Recognition of a Streptomyces allene oxide cyclase barrel-like protein by a nanobody

The surface covered by the binder consisted mainly of β-strands, bordered by loops, on an allene oxide cyclase barrel-like domain-containing protein from Streptomyces. It combined a glycine-rich strand with aromatic, aliphatic and charged side chains.

Target sequence: MSKVTNSGTGDTSGLPELSILDGRHRLAVHGLTIHQDSFTIRYTITPPLPGGDDEASILLFLEAEDDLGRTYSDWGGAFGRSPDGTHTDGSITGQPAVAAGAGEIRARITFLRDGEEFPYALTLPLP

Starting nanobody (VHH, 126 residues): QVQLVESGGGLVQPGGSLRLSCAASGFSFADSGYLDLGWFRQAPGQGLEAVAAIFGSDGSTYYADSVKGRFTISRDNSKNTLYLQMNSLRAEDTAVYYCAAVRYYPGRPRWLLLYWGQGTLVTVSS

Predicted structure:
């Protein structure tokens, strides 16, 4: 079981924040939403990822499982630099439906930059 | 300077219809034949969801499963305007709707919003 974020913080913080991409950026999770057939992780990245330039494209991918052993496939996402330019807003979705009785989602978020993969582990509690 | 300005949102009852418009400036739909355009939405506390898109390369369209058969994306190059016709509206369509110029990455599908507006609120409530 991975507790890479929010370990020891108790119930007040709830959601993880990571140093990513060789420490150049910080990813913060702002929500985990459960849908009938999927779940969505909402996040921000500060400072923003490069955008609008082909050589600077960085993509984010999801692999996930829960504490009951069920696995979840990447169902895609959307992201972009915020209108005020201060961060990247994004979301990424996994499917199928979260298993009844699952207590947490164990996510691997992988950034792909110039053909190189940068994986990070997150544990997200389920309501 | 590229701008996208959404309009047409408002309060509507379930089963109703709305038409959203997106006026673009700083670039031309006619001259930007490879630029992909789309509508995205975000409900309170929810993630950003792709709703519909028109791909610049061939004019083909994308619709989220939740809106297929109910929503229609279109564009008018002479007015530099993108539209979303929303029929048979449901409470779960309540969201802020954004117009965007995007880059689409197939395979593991990803949407990069290159330019997007401030959004227009659609509320579906009885």
């Amino acid at each position: 079981m991975s507790k890479v974020t929010n370990s020891g913080t108790g119930d007040t913080s709830g959601l993880p924040e990571l140093s990513i991409l060789d420490g150049r950026h910080r990813l913060a999770v702002h929500g985990l939403t459960i849908h009938q057939d999927s779940f969505t992780i909402r996040y921000t990245i500060t400072p923003p990822l490069p955008g609008g330039d082909d050589e600077a494209s960085i993509l984010l991918f999801l692999e996930a499982e829960d504490d009951l052993g069920r696995t979840y496939s990447d169902w895609g996402g959307a992201f972009g630099r915020s209108p005020d330019g201060t961060h990247t807003d994004g979301s990424i979705t996994g499917q199928p439906a979260v298993a009844a009785g699952a207590g947490e989602i164990r996510a691997r978020i992988t950034f792909l930059r110039d053909g190189e993969e940068f994986p990070y582990a997150l544990t997200l509690p389920l309501p | 300077q590229v701008q996208l300005v959404e309009s047409g949102g408002g309060l509507v009852q379930p089963g109703g219809s709305l038409r959203l418009s997106c006026a673009a400036s700083g670039f031309s739909f006619a001259d930007s034949g490879y630029l992909d355009l789309g509508w995205f939405r975000q409900a309170p506390g929810q993630g950003l969801e792709a709703v519909a898109a028109i791909f610049g390369s061939d004019g083909s369209t994308y619709y989220a499963d939740s809106v297929k058969g109910r929503f229609t994306i279109s564009r008018d190059n002479s007015k530099n305007t993108l539209y979303l016709q929303m029929n048979s509206l449901r409470a779960e369509d309540t969201a802020v709707y954004y117009c965007a110029a995007v880059r689409y990455y197939p395979g593991r599908p990803r949407w990069l919003l290159l330019y997007w507006g401030q959004g227009t609120l659609v509320t579906v409530s009885s």

Residues are numbered sequentially along each chain, without an antibody numbering scheme. All structures and outcomes were computed, and experiments might show different effects on binding.

In the starting model, the binder's third hypervariable loop, CDR3, paired its backbone with target G77 and F79, while framework residues F40 and L48 rested on target A78. Each variant carried one mutation in the binder and was compared with the template, the best design up to that point.

1. The mutation R to G at position 110 was predicted to be strongly destabilizing for binding. This CDR3 arginine had formed a salt bridge with target D74, lain against F61 and hydrogen-bonded to the backbone of L60. Glycine has no side chain to do any of this, and the variant could not be placed reliably. The starting design remained the template.

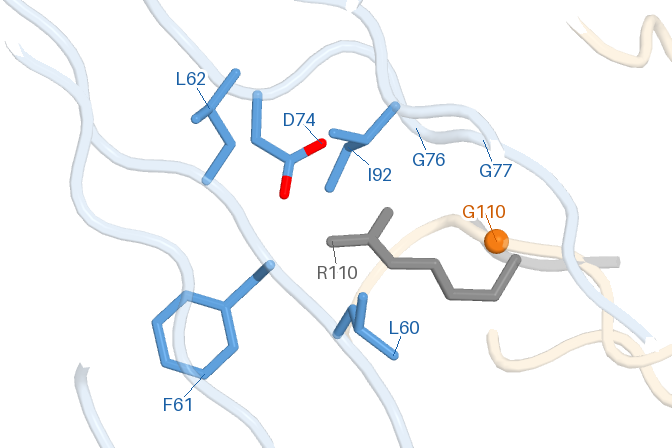
R to G at position 110 near target L60, F61 and D74, with the old residue gray, the new one orange and target residues blue. Dashes in these pictures mark polar contacts in a single prediction; the description keeps to bonds found in a majority of the models.

2. According to the prediction, W to H at position 111 made the binder far worse at holding the target, and it was dropped. The CDR3 tryptophan had covered target A78 while its backbone bonded to G77 and F79. No dependable binding mode emerged with histidine, suggesting that the smaller, more polar ring supported this pairing poorly.

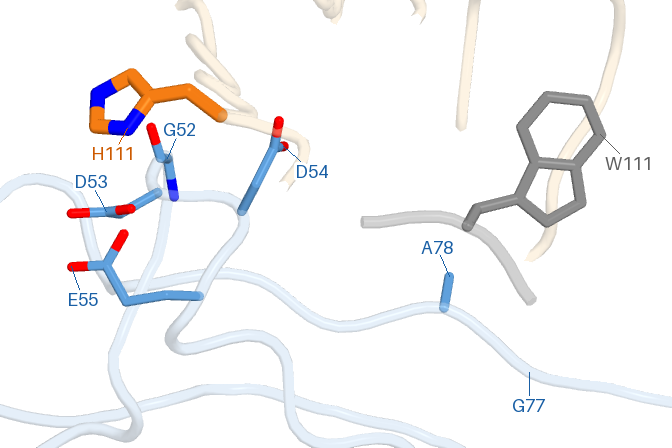
W to H at position 111, overlaid on the template's pose, near target D53, G77 and A78.

3. Had L to R at position 113 been adopted, the target would have been held far more weakly, by prediction. The CDR3 leucine had shared a backbone hydrogen bond with target F79, whereas the variant's placement was uncertain. A long, charged side chain may have been hard to accommodate beside the paired strands.

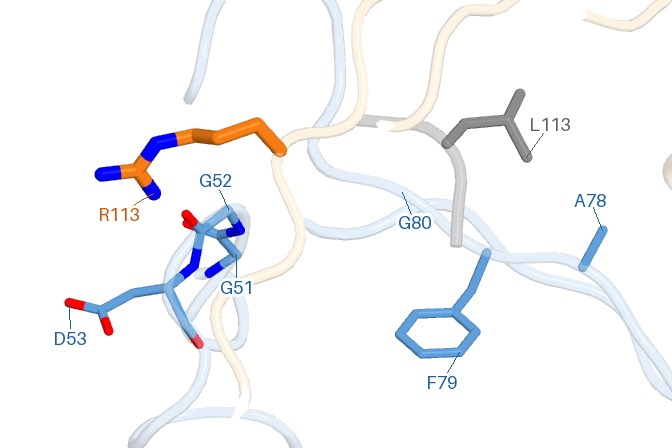
L to R at position 113, overlaid on the template's pose, near target A78, F79 and G80.

4. With P to A at position 109, predicted affinity held about level, and the template was unchanged. Both residues made the same backbone hydrogen bond from CDR3 to target G77, so the proline ring appeared dispensable. Next door, binder R110 shifted its packing from target F61 to G76, G77 and I92.

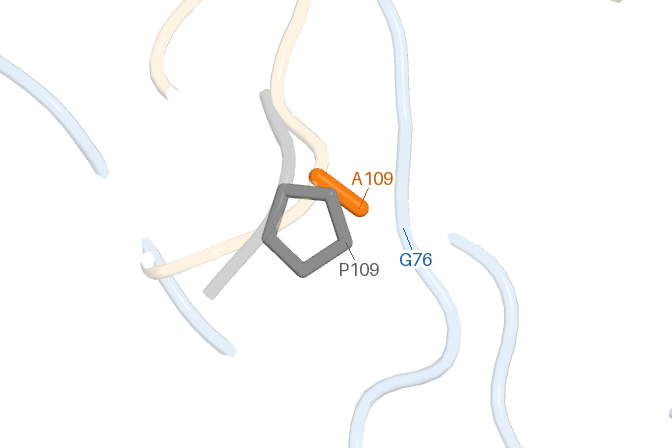
P to A at position 109 beside target G76.

5. For L to Y at position 112, the computed verdict was severe destabilization of binding, and leucine stayed. This CDR3 side chain had rested against target F79, but tyrosine yielded no trustworthy complex. Its larger ring and hydroxyl group probably fitted that nonpolar contact badly.

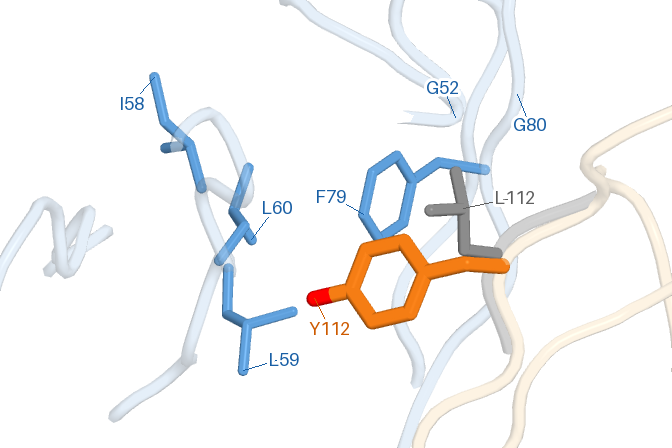
L to Y at position 112, overlaid on the template's pose, near target L59, L60 and F79.

6. The prediction indicated that R to I at position 103 left the binder about as good at holding the target, and it was not carried forward. The CDR3 arginine had only grazed target G52, D53, D54 and S57, and isoleucine made no lasting contact. Evidently there was little to lose in this template.

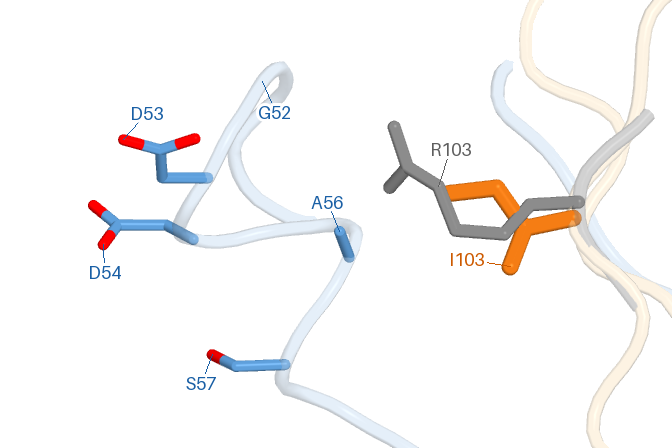
R to I at position 103 near target G52, D53, D54 and S57.

7. Adopting L to S at position 114 would have greatly loosened the modelled hold on the target, so the template stood. The CDR3 leucine had merely brushed target G52, yet with serine the binder had no well-defined placement. So slight a contact did not explain the loss.

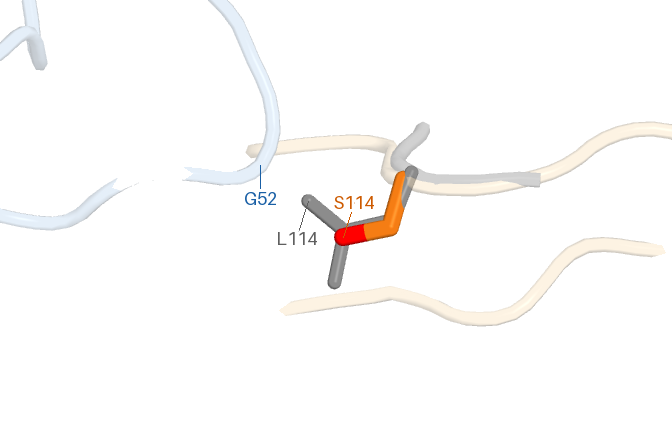
L to S at position 114, overlaid on the template's pose, beside target G52.

8. As a result of L to V at position 113, predicted affinity fell sharply, and the variant was discarded. Valine could in principle have kept the backbone bond to target F79, but no reliable complex was obtained. Since arginine had also fared badly, the position seemed to need leucine's shape as well as its nonpolar character.

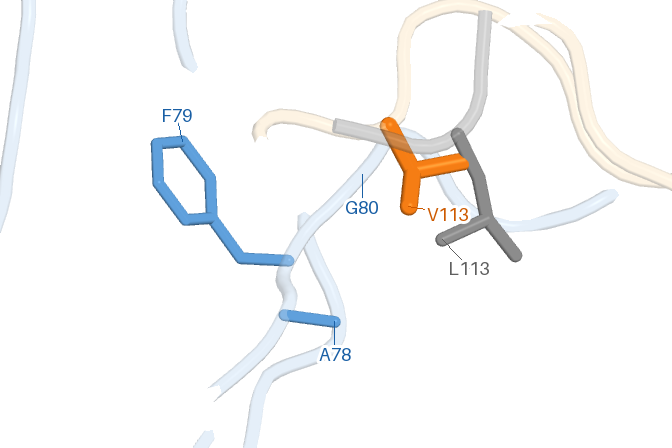
L to V at position 113 near target A78, F79 and G80.

9. The mutation R to E at position 110 was computed to be highly destabilizing for binding and was set aside. It put a negative charge where arginine had paired with target D74, and the binding mode became uncertain. Repulsion, or the cost of burying a carboxylate near target L60 and I92, may have been responsible.

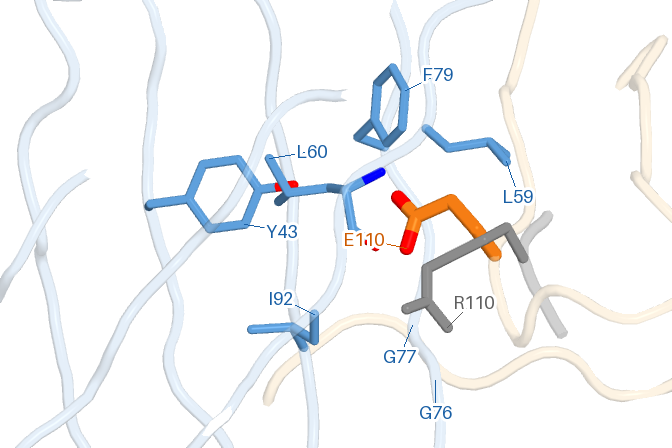
R to E at position 110 near target L60, F79 and I92.

10. According to the model, L to N at position 114 made the binder much worse at holding the target, and leucine was retained. Its glancing contact with target G52 gave way to an ill-defined complex. Asparagine is close to leucine in size, which suggested that bulk alone was insufficient.

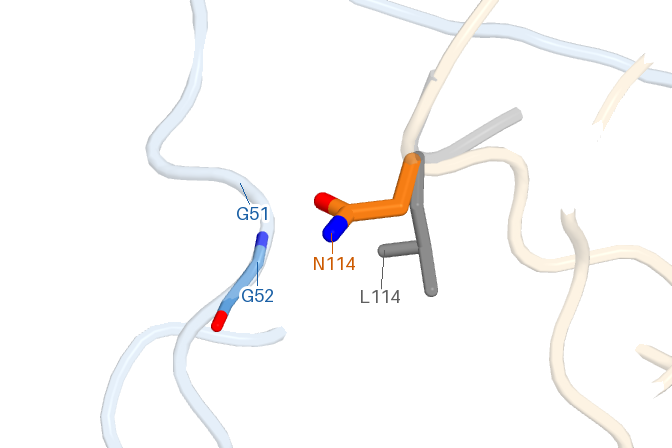
L to N at position 114, overlaid on the template's pose, near target G51 and G52.

11. Had L to F at position 114 been kept, a far weaker hold on the target would have been expected. Phenylalanine, although nonpolar, also left the binder without a credible placement. With only a faint contact to target G52 at stake, the three replacements suggested that leucine helped to shape CDR3 itself.

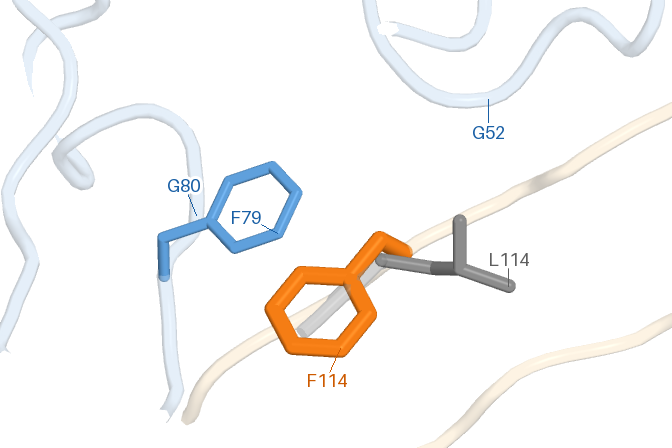
L to F at position 114, overlaid on the template's pose, near target G52, F79 and G80.

12. As a result of R to M at position 110, predicted affinity increased, and this variant became the template. Methionine gave up the salt bridge to target D74, the contact with F61 and the hydrogen bond to L60. It nestled instead against target L60, G77, A78, F79 and I92. This largely nonpolar patch apparently suited a flexible hydrophobic chain, a role that arginine's aliphatic stem may have partly filled.

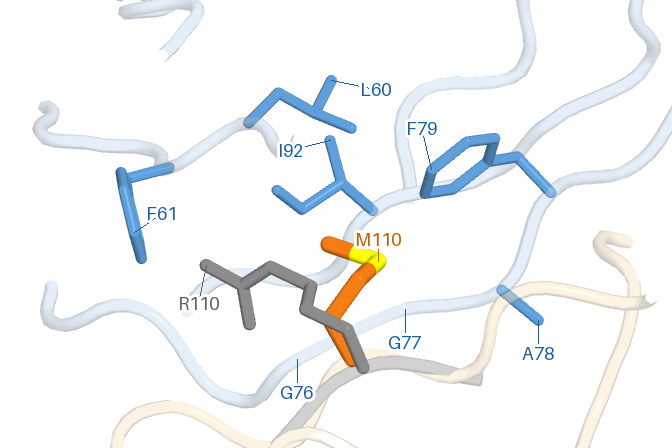
R to M at position 110 among target L60, G77, A78, F79 and I92.

13. For R to H at position 108, the computed verdict was destabilization of binding, and arginine stayed. Either residue at this CDR3 site lay against target F61. Elsewhere, however, binder R103 and Y105 lost hydrogen bonds to target S57, and binder L114 lost contact with target D53. The shorter side chain may have altered how the loop was seated.

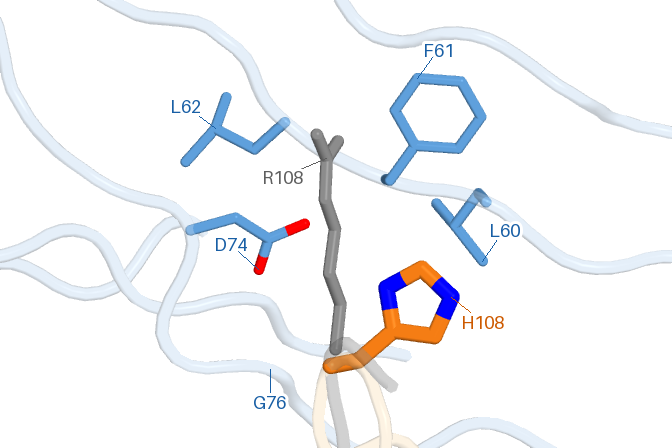
R to H at position 108 near target F61 and D74.

14. By prediction, G to S at position 33 made the binder better at holding the target, and it joined M110 in the template. Neither residue at this CDR1 site touched the target consistently. Binder R108 nevertheless gained a salt bridge to target D74, and framework W116 gained contact with target D89. Serine may have acted indirectly by restricting backbone flexibility.

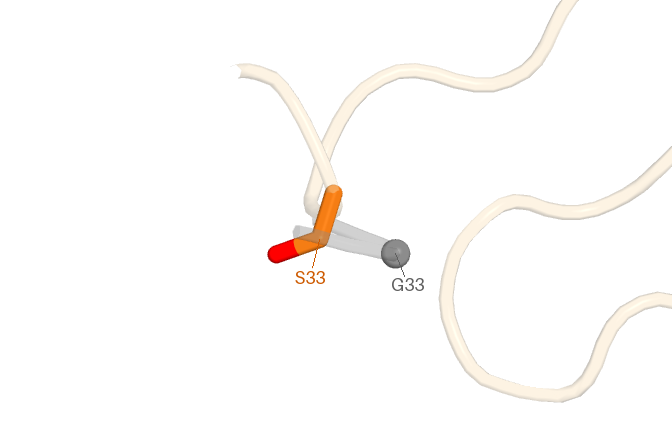
G to S at position 33, with no target residue close enough to be drawn.

15. Adopting M to Q at position 110 would have left the predicted hold on the target far weaker, so methionine remained. Glutamine hydrogen-bonded to the backbone of target L60 but lost methionine's packing. Binder R108 also lost its packing against target D74 and its backbone bond to G76. A polar group of similar reach seemed a poor substitute for hydrophobic contact.

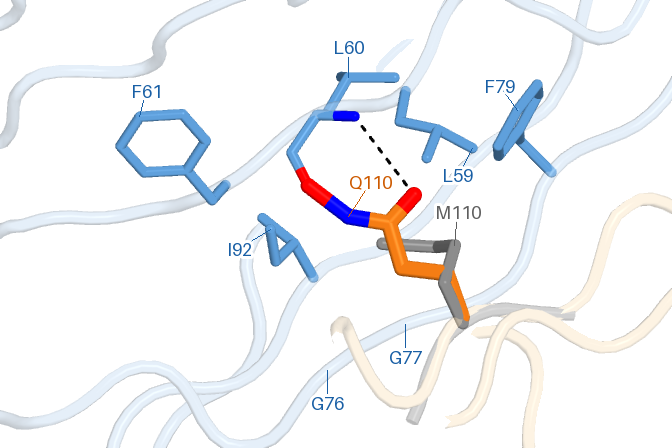
M to Q at position 110 near target L60, G77, F79 and I92.

16. Following Y to L at position 115, computed affinity decreased steeply, and the mutation was rejected. The CDR3 tyrosine had hydrogen-bonded to target D53, whereas leucine made no persistent contact. Binder R108 also lost its interactions with target D74 and G76, so the tyrosine may have steadied the wider loop.

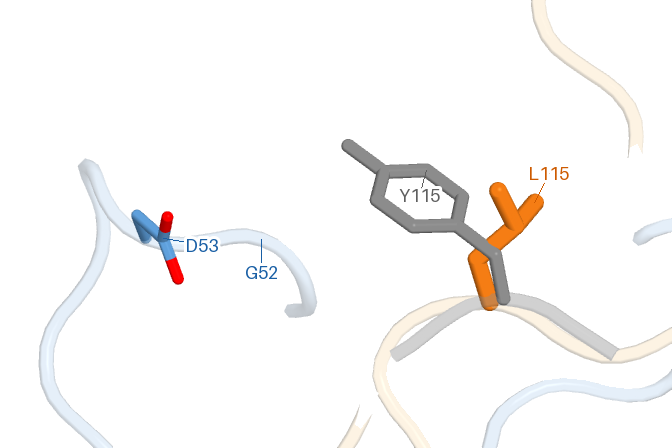
Y to L at position 115 near target G52 and D53.

17. The mutation L to K at position 35 was predicted to be stabilizing for binding and entered the template. Neither residue at this CDR1 position made a sustained contact with the target, leaving the gain unexplained by contacts. Longer-range attraction between lysine and the acidic target was one possibility.

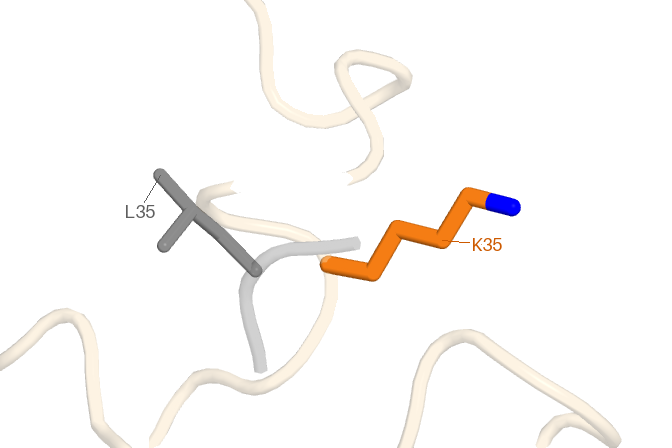
L to K at position 35, with no target residue near enough to be shown.

18. According to the prediction, R to V at position 108 made the binder worse at holding the target, and it was not kept. Arginine had lain against target F61 and D74 and formed a salt bridge with the latter, while valine only skimmed that surface, probably for lack of reach and charge. Binder P109 gained contact with target G76, but binder R103 lost hydrogen bonds to target D53 and S57.

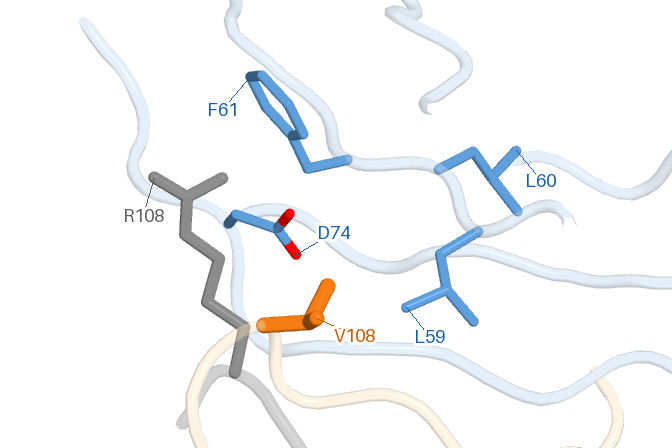
R to V at position 108 near target L59, L60, F61 and D74.

The best design combined G to S at position 33, L to K at position 35 and R to M at position 110. It was predicted to bind far better than the starting design, and its interface was modelled with confidence.

Final sequence: QVQLVESGGGLVQPGGSLRLSCAASGFSFADSSYKDLGWFRQAPGQGLEAVAAIFGSDGSTYYADSVKGRFTISRDNSKNTLYLQMNSLRAEDTAVYYCAAVRYYPGRPMWLLLYWGQGTLVTVSS

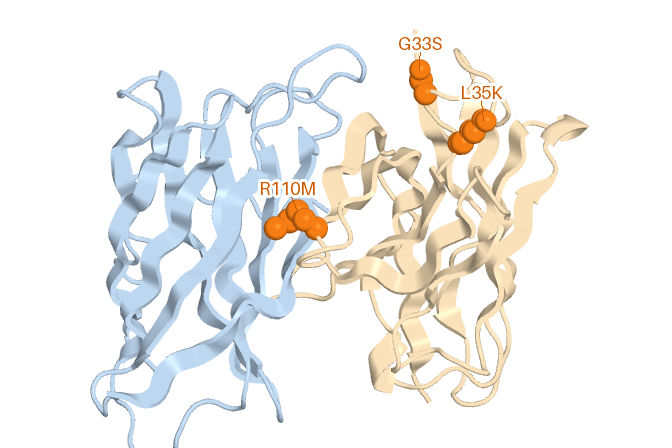
The whole final complex, with the target pale blue, the binder pale orange and side chains that differ from the start as orange spheres.

The predictions favored a CDR3 that paired its backbone with target G77 and F79 through positions 109, 111 and 113. Along this stretch they preferred methionine at 110 against target L60, F79 and I92, tryptophan at 111 over target A78, and leucines at 112 to 114. Polar recognition lay to either side, with binder R108 reaching target D74, and binder Y34, R103 and Y105 bonding to the target loop bearing D53 and S57. Tyrosine was preferred to leucine at 115, and binder S33 and K35 helped without steady contact. Alanine at 109 and isoleucine at 103 were tolerated in the starting design. The predictions argued against glycine, glutamate or glutamine at 110, shorter side chains at 108 or 111, and every tested replacement of the three leucines, even the nonpolar ones.